# Shaping an antibody interface against a Deinococcus nuclease

The target is a nuclease from Deinococcus, possibly a single domain of it.

Target sequence: MMALLMFRRALLVSLLLSSPALAQSSGVSGRLLFFNDECSFMLDLGLNTPSSSLGGKLSGVKCKEGAAAAVRKLITKDARVQFKVTKVSSYPEGTLTFRNQDIADWLVSKKLAVRGS

Starting antibody Fv (heavy chain H: and light chain L:, each numbered sequentially): VH: EVQLQESGPSLVKPSQTLSLTCSVTGDSISTDQSSWIRKFPGNKLEYMGYIDVLGITNYHPSLKSRISITRDTSKNQHYLQLSSVTTEDTATYYCANGDGLYWGEGTLVTVSA VL: DIVLTQSPATLSVTPGDSVSLSCRASQSIQPMLHWYQQKSHESPRLLIKYADERISGIPSRFSGSGSGTDFTLSINSVETEDFGMYFCQQGFLNPYTFGGGTKLEIK

The predicted pose of the binder on its target:
Amino acid sequence: MMALLMFRRALLVSLLLSSPALAQSSGVSGRLLFFNDECSFMLDLGLNTPSSSLGGKLSGVKCKEGAAAAVRKLITKDARVQFKVTKVSSYPEGTLTFRNQDIADWLVSKKLAVRGS
Amino acid sequence: EVQLQESGPSLVKPSQTLSLTCSVTGDSISTDQSSWIRKFPGNKLEYMGYIDVLGITNYHPSLKSRISITRDTSKNQHYLQLSSVTTEDTATYYCANGDGLYWGEGTLVTVSA
Amino acid sequence: DIVLTQSPATLSVTPGDSVSLSCRASQSIQPMLHWYQQKSHESPRLLIKYADERISGIPSRFSGSGSGTDFTLSINSVETEDFGMYFCQQGFLNPYTFGGGTKLEIK
């Protein structure tokens, strides 16, 4: 019991210390301002006081022509999405989720994106 | 209530580095985009660049080689440095937060020999 | 760079008139068009974000409309405190850019 508790506490602290920025560990919620055929998007975070936007890109996929139109049809102007950052280069990359649907997975299922590394 | 105040020199000589500080009260800059905008004589506005909530910077391409925007979230301040200034950099400089919702009062910086 | 062309350059009106200010973009920027007011010796004041979303505390006589490349700021029944400069700004592509402004002045 003691060793298991110490292992669980050490694992939890290690995960927290090795976790990316708060946005990566818990994600951020925002309105989808636009999404383009390059899998790039802009969120309005709309937090309580300052309203701030955050640009990002879907990780692990390449979007095709028509992806933007399909995403705009699925996700209306006032709907909120969750963005979880998994990698940061010259811009944040990660997963975008709408009502528990991973948007990259959805686009691939519609043949509007392909997997890539 | 959120308030921004620019501080720094009002007169800078050509070839020097312009350094300005934006002090923010009433909210934390750690969850916000921090921007710098300048207004030239003749009422022309230029969006110089910003640092986002993740600390990633985005600069006007014409300034990219000589601009730096940084922040210190523990002091709730963000900073502009513009190197190798010329008289064409004479402008009123504004800091802004909240994607343009909050602005400082502006500070006139004159570049003159 | 995305060019924003504002017209007219100057608009002379009497309080109580209703006016429209135009901002035209050199390419589609929807919805990333914002409107600011700047009075003499003051900082810019955000009126409208994302083409049509009025900022909290901005009087309802201000409204924004438009899409794609053509955007309009409308002021229904101009009041004396409304005189000053108005700028549009795009946040679609770096570098972000401003229009040249419209001066709203008393006739």

All structures and binding effects described here are predicted by computation, and none has been measured.

## CDR-H2, CDR-L3 and the target's serine loop

Problem: In round 1, H:Ile56 rests against target Val88 and Pro92. What follows from mutating H:Ile56 to Gly?

Solution: Predicted binding is sharply reduced, and the starting sequence remains the working design. The variant has no reliable pose. Glycine probably strips away nonpolar packing and loosens CDR-H2.

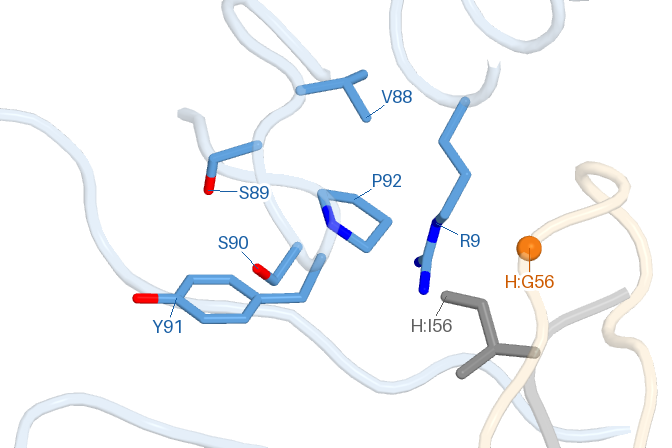
H:Ile56 to Gly near target Val88 and Pro92, with the old side chain gray, the new residue orange and the target blue. In every panel, a dashed line is a polar contact in that particular model; the discussion ignores those that don't recur across predictions.

Problem: L:Phe92 lies against target Phe34. How does round 2, L:Phe92 to Tyr, fare?

Solution: It comes out ahead in the prediction and becomes the working design. The pose shifts, but the ring stays on Phe34. The added hydroxyl may help, since later models show tyrosine hydrogen bonding to target Asn36.

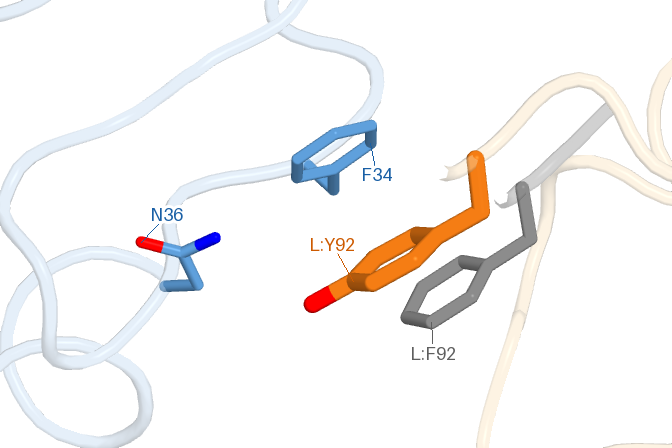
L:Phe92 to Tyr beside target Phe34 and Asn36.

Problem: H:Asp32 grazes target Ser51 and Ser52, and H:Gly98 grazes Ser51. What happens in round 3 with H:Asp32 to Asn and H:Gly98 to Ser?

Solution: Predicted binding is improved, and both mutations are kept. H:Asn32 lightly touches Ser52, while H:Ser98 brushes target Pro50, Ser51 and Ser52. Such faint contacts explain little, and neither mutation can be credited alone.

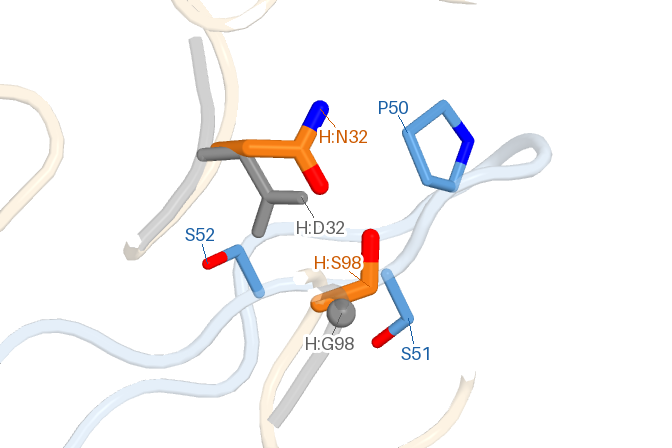
H:Asp32 to Asn and H:Gly98 to Ser near target Pro50, Ser51 and Ser52.

## The target's strands and the light chain

Problem: Round 4 pairs H:Leu54 to Ala with L:Lys49 to Arg. The leucine packs against target Leu54 and Pro92, and the lysine skims target Asp44 and Ser51. What is the effect?

Solution: The pair comes out behind in the prediction and is dropped. H:Ala54 trades its packing for a backbone hydrogen bond to target Ser18. L:Arg49 hydrogen bonds to Ser51 but sits near the positive target Arg31, and L:Tyr92 loses its bond to Asn36. Lost packing and charge repulsion could both contribute.

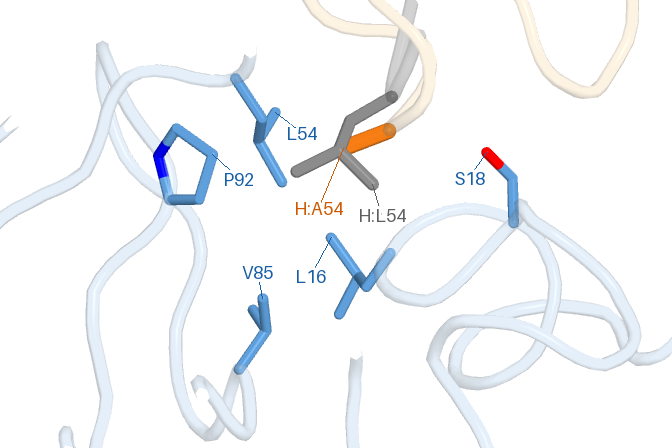
H:Leu54 to Ala near target Ser18, Leu54 and Pro92.

Problem: H:Asn32 just reaches target Ser52, while L:Tyr92 packs against target Phe34 and bonds to Asn36. Where do H:Asn32 to Phe and L:Tyr92 to Asn lead in round 5?

Solution: Predicted binding is greatly reduced, so neither is kept. H:Phe32 settles against target Pro50, but L:Asn92 hardly reaches Phe34 and lacks the Asn36 bond. Losing the tyrosine ring is a plausible cause, though it is not tested alone.

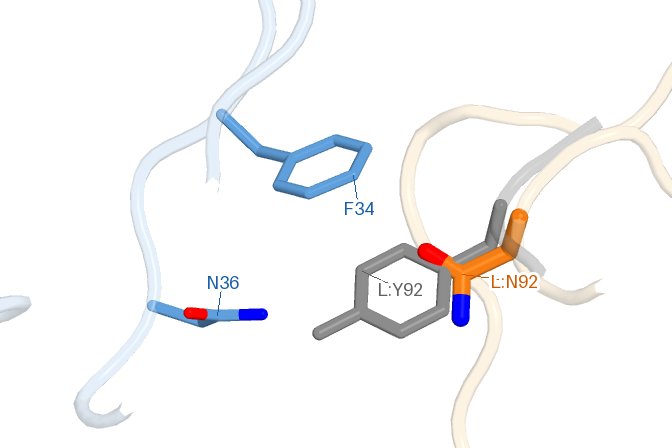
L:Tyr92 to Asn beside target Phe34 and Asn36.

Problem: L:Pro31 and L:Met32 cover target Leu33 and Phe34, and the methionine also meets target Met42. What comes of round 6, L:Pro31 to Phe with L:Met32 to Trp?

Solution: The variant falls far behind in the prediction and is discarded. No dependable pose emerges. Large, rigid rings may overcrowd a patch that compact proline and flexible methionine already fill.

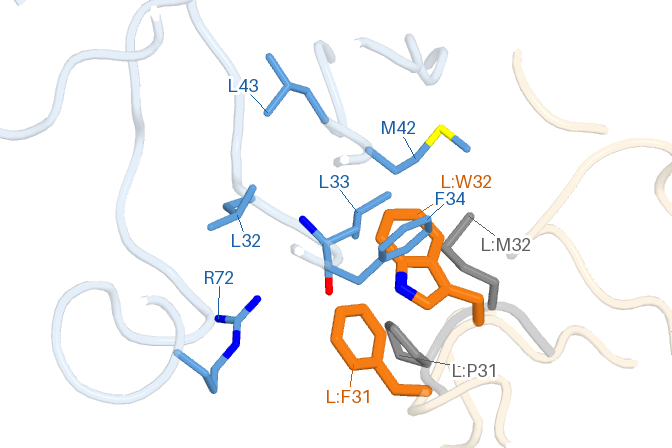
L:Pro31 to Phe and L:Met32 to Trp, laid onto the earlier pose near target Leu33, Phe34 and Met42.

Problem: Round 7 combines H:Ser98 to Leu with L:Tyr50 to Arg. The serine brushes target Pro50, Ser51 and Ser52, and the tyrosine lies on target Leu33 and Asp44. Does the prediction move?

Solution: Predicted binding is essentially unchanged, and the working design stands. H:Leu98 packs against Pro50. L:Arg50 keeps the tyrosine's packing, forms a salt bridge with Asp44 and bonds to Ser51, but it approaches target Arg31. Meanwhile L:Glu53 loses its salt bridge to Arg31, and L:Pro31 leaves Leu33. Gains and losses seem to cancel.

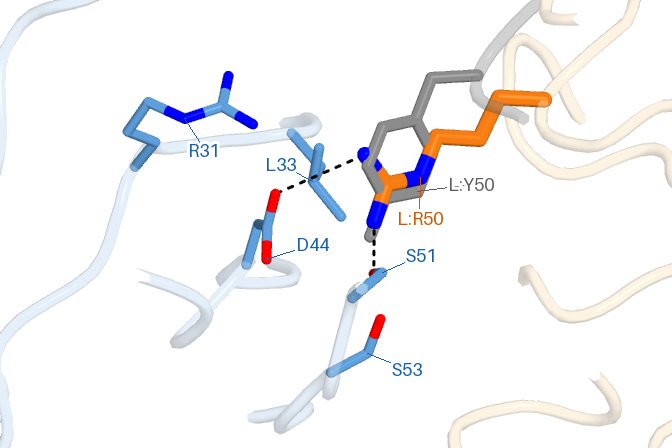
L:Tyr50 to Arg among target Arg31, Leu33, Asp44 and Ser51.

## CDR-H3 and its neighbors

Problem: H:Asp99 packs against target Ser52 and Ser53, hydrogen bonding to both the backbone and side chain of Ser53. What does H:Asp99 to Lys do in round 8?

Solution: It comes out far behind in the prediction, and aspartate stays. Lysine only grazes Ser53. The backbone bond from H:Gln33 to Ser52 disappears, as does the packing of H:Asp52 on target Leu54 and H:Val53 on target Leu45. A long, positive hydrogen-bond donor probably cannot replace a short acceptor here.

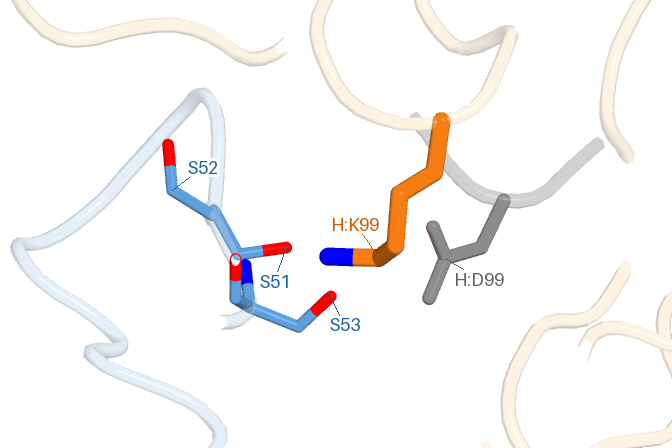
H:Asp99 to Lys beside target Ser51, Ser52 and Ser53.

Problem: H:Thr31 makes only glancing contact with target Ser52. What does round 9, H:Thr31 to Ser, bring?

Solution: Predicted binding is about the same, and threonine is retained. Serine makes the same faint contact, suggesting that the methyl group matters little in this pose.

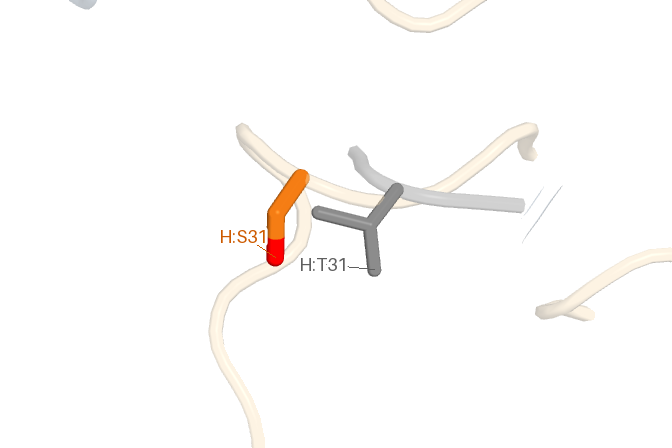
H:Thr31 to Ser, with no target residue near enough to draw.

Problem: H:Tyr102 skims target Pro50, and L:Met32 packs against target Leu33, Phe34 and Met42. How do H:Tyr102 to Phe and L:Met32 to Tyr perform in round 10?

Solution: Predicted binding is heavily reduced, and both are set aside. The pose is too uncertain to read. As in round 6, a ring replacing L:Met32 may cause crowding, but each round includes another mutation that could be responsible.

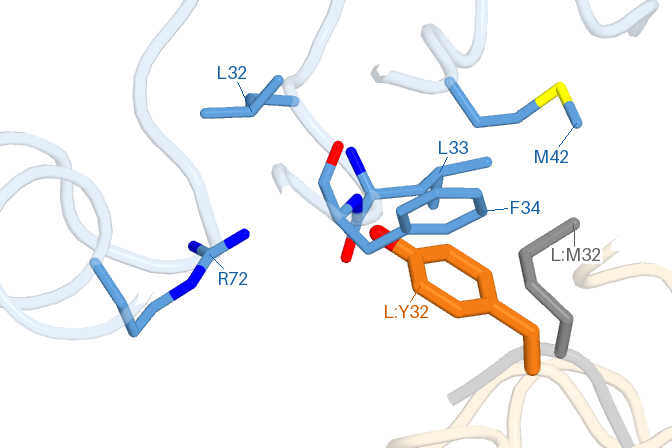
L:Met32 to Tyr, laid onto the earlier pose near target Leu33, Phe34 and Met42.

Problem: H:Ser98 lightly touches target Pro50, Ser51 and Ser52. What about H:Ser98 to Glu, in round 11?

Solution: This mutation comes out behind in the prediction, so serine stays. Glutamate packs against Ser51 but gains no salt bridge. An unpaired negative charge next to H:Asp99 may be costly.

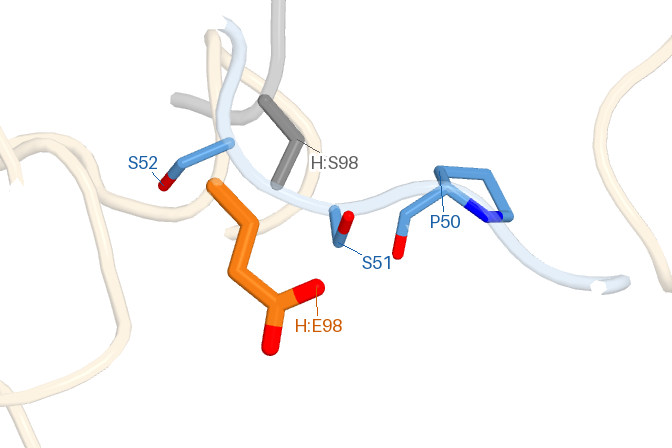
H:Ser98 to Glu beside target Pro50, Ser51 and Ser52.

Problem: Round 12 mutates H:Asp99 to Asn, at the position that packs against target Ser52 and Ser53 and bonds to Ser53. What results?

Solution: Predicted binding is much reduced, and the mutation is dropped. The pose shifts: asparagine leaves Ser53, bonds to the backbone of target Ser51 and packs against Ser51 and Ser52. H:Val53 also loses contact with target Leu54. Asparagine is about the size of aspartate, so the carboxylate itself appears to matter.

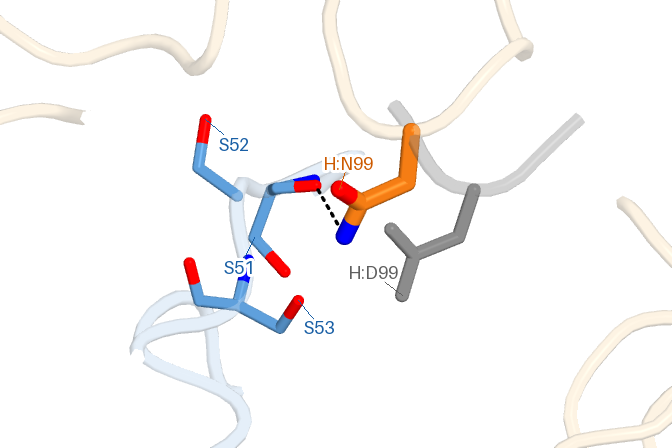
H:Asp99 to Asn beside target Ser51, Ser52 and Ser53.

## Around target Tyr91, Asn48 and Pro50

Problem: Neither H:Asn58 nor H:Leu101 touches the target consistently. How does round 13 turn out, with H:Asn58 to His and H:Leu101 to Ala?

Solution: The pair comes out ahead in the prediction and enters the working design. H:His58 packs against target Tyr91, and H:Ala101 against target Pro50. H:Asp27 and H:Thr31 gain hydrogen bonds to target Asn48, and H:Thr31 meets target Leu47, although H:Val53 leaves target Leu54. The new ring contact and a closer fit around the smaller alanine may both help.

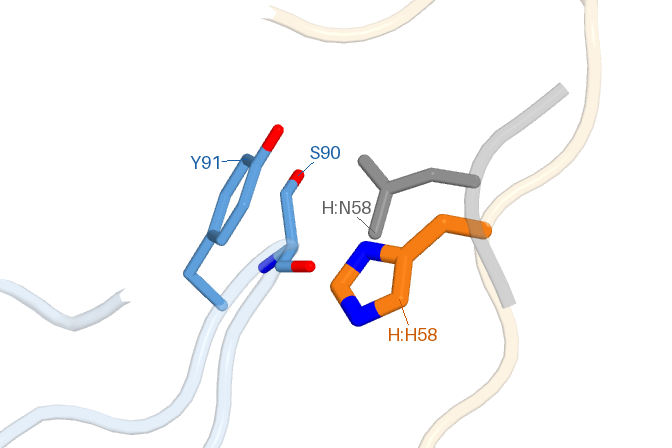
H:Asn58 to His near target Ser90 and Tyr91.

Problem: With H:His58 on target Tyr91 and H:Ala101 on target Pro50, what do H:His58 to Tyr and H:Ala101 to Gln do in round 14?

Solution: They leave predicted binding roughly level and are not adopted. H:Tyr58 only brushes target Ser90, Tyr91 and Pro92, while H:Gln101 holds on to Pro50, so small size may not be essential there. H:Asp27 and H:Ser98 lose hydrogen bonds, perhaps offset by new packing from H:Val53 and H:Ser98.

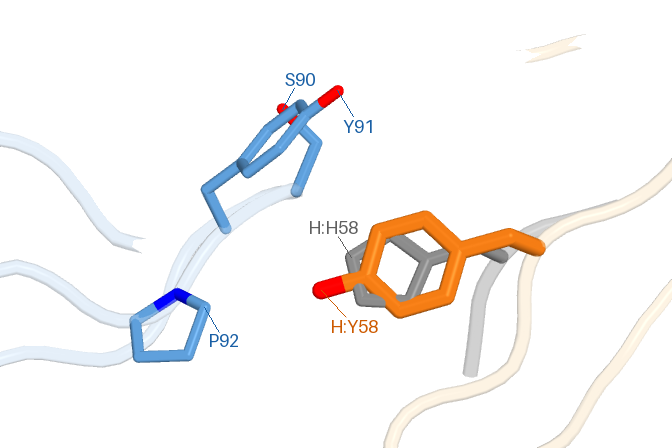
H:His58 to Tyr near target Ser90, Tyr91 and Pro92.

Problem: H:Asp99 bonds to target Ser53, and L:Asn94 grazes target Tyr91. What follows in round 15 from H:Asp99 to Tyr with L:Asn94 to Asp?

Solution: The variant lands far behind in the prediction and is not kept. H:Tyr99 retains packing and the backbone bond at Ser53 but loses the bond to its side chain, and L:Asp94 has no steady contact. Despite gains by H:Val53 and L:Lys49, contacts from H:Thr31, H:Gln33 and H:His58 vanish. Given rounds 8 and 12, the missing carboxylate is the likelier cause.

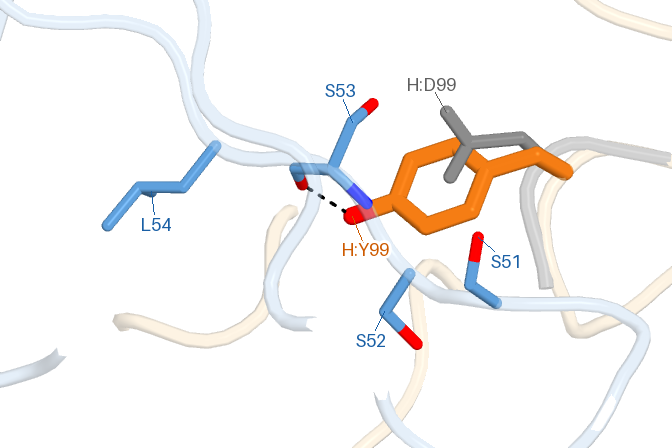
H:Asp99 to Tyr near target Ser51, Ser52, Ser53 and Leu54.

Problem: H:Thr31 packs against target Leu47 and bonds to Asn48, while H:Ser98 bonds to the backbone of target Pro50. How does round 16, H:Thr31 to Asn with H:Ser98 to Asn, compare?

Solution: Predicted binding is effectively unchanged, as is the working design. H:Asn98 preserves the Pro50 bond, but the pose shifts and H:Asn31 loses steady contact. The bonds from H:Asp27 to Asn48 and from H:Tyr102 to the backbone of target Thr49 also go, suggesting that this edge contributes modestly.

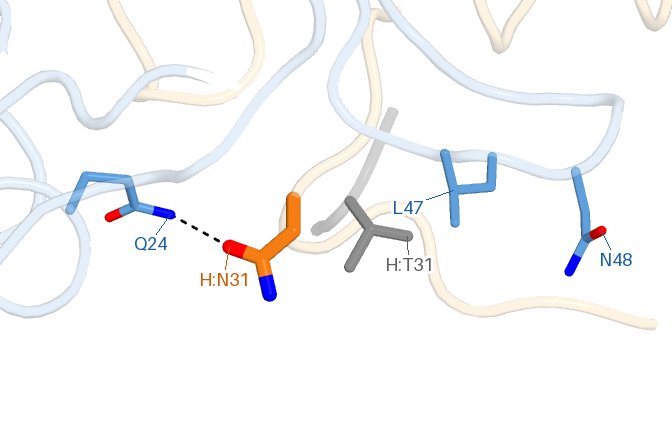
H:Thr31 to Asn near target Leu47 and Asn48.

Problem: H:Asp27 bonds to target Asn48, and L:Gly91 just reaches target Met42. What happens in round 17 with H:Asp27 to Ser and L:Gly91 to Trp?

Solution: Predicted binding is reduced, and neither is carried forward. H:Ser27 has no lasting contact, and L:Trp91 merely skims target Phe34 and Met42. H:Asp99 and H:Val53 gain contacts, while H:Thr31, H:Gln33 and H:Ser98 lose some. Since the Asn48 bond was expendable in rounds 14 and 16, tryptophan's bulk may be the greater burden.

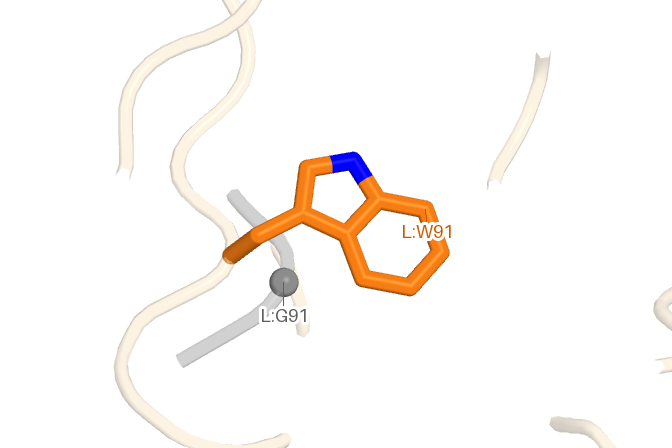
L:Gly91 to Trp, with no target residue close enough to show.

## What the target wants from a binder

The best design is that of round 13, with a confidently modelled interface and predicted binding far better than at the start. It carries H:Asp32 to Asn, H:Asn58 to His, H:Gly98 to Ser, H:Leu101 to Ala and L:Phe92 to Tyr.

Final sequence: VH: EVQLQESGPSLVKPSQTLSLTCSVTGDSISTNQSSWIRKFPGNKLEYMGYIDVLGITHYHPSLKSRISITRDTSKNQHYLQLSSVTTEDTATYYCANSDGAYWGEGTLVTVSA VL: DIVLTQSPATLSVTPGDSVSLSCRASQSIQPMLHWYQQKSHESPRLLIKYADERISGIPSRFSGSGSGTDFTLSINSVETEDFGMYFCQQGYLNPYTFGGGTKLEIK

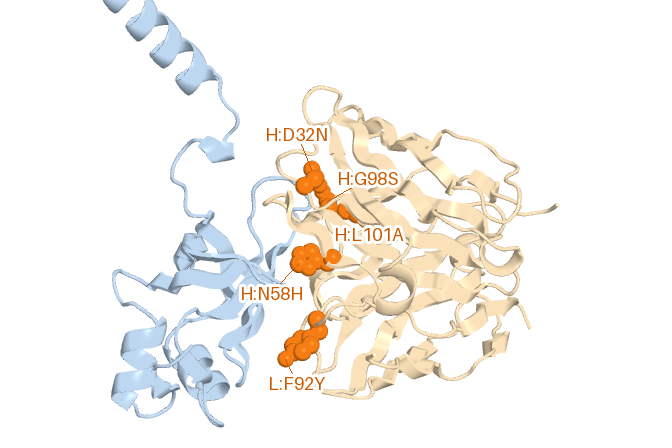
The whole final complex, with the target pale blue, the binder pale orange and side chains that differ from the start as orange spheres.

The predictions most clearly favor a short carboxylate at H:Asp99 facing target Ser53, nonpolar bulk at H:Ile56 against target Val88 and Pro92, and a hydroxyl-bearing ring at L:Tyr92 against target Phe34 and Asn36.

Evidence from paired mutations is less certain. It favors keeping L:Pro31 and L:Met32 on target Leu33 and Phe34, H:Leu54 on target Leu54 and Pro92, and H:His58 on target Tyr91. Uncharged residues suit H:Ser98 and H:Ala101 beside target Pro50, and the H:Thr31 position tolerates variation.

The predictions argue against replacing H:Asp99, removing the side chain of H:Ile56 or putting glutamate in place of H:Ser98. More tentatively, they disfavor large rings in place of L:Pro31, L:Met32 or L:Gly91, and arginine close to target Arg31, whose charge is already paired with L:Glu53.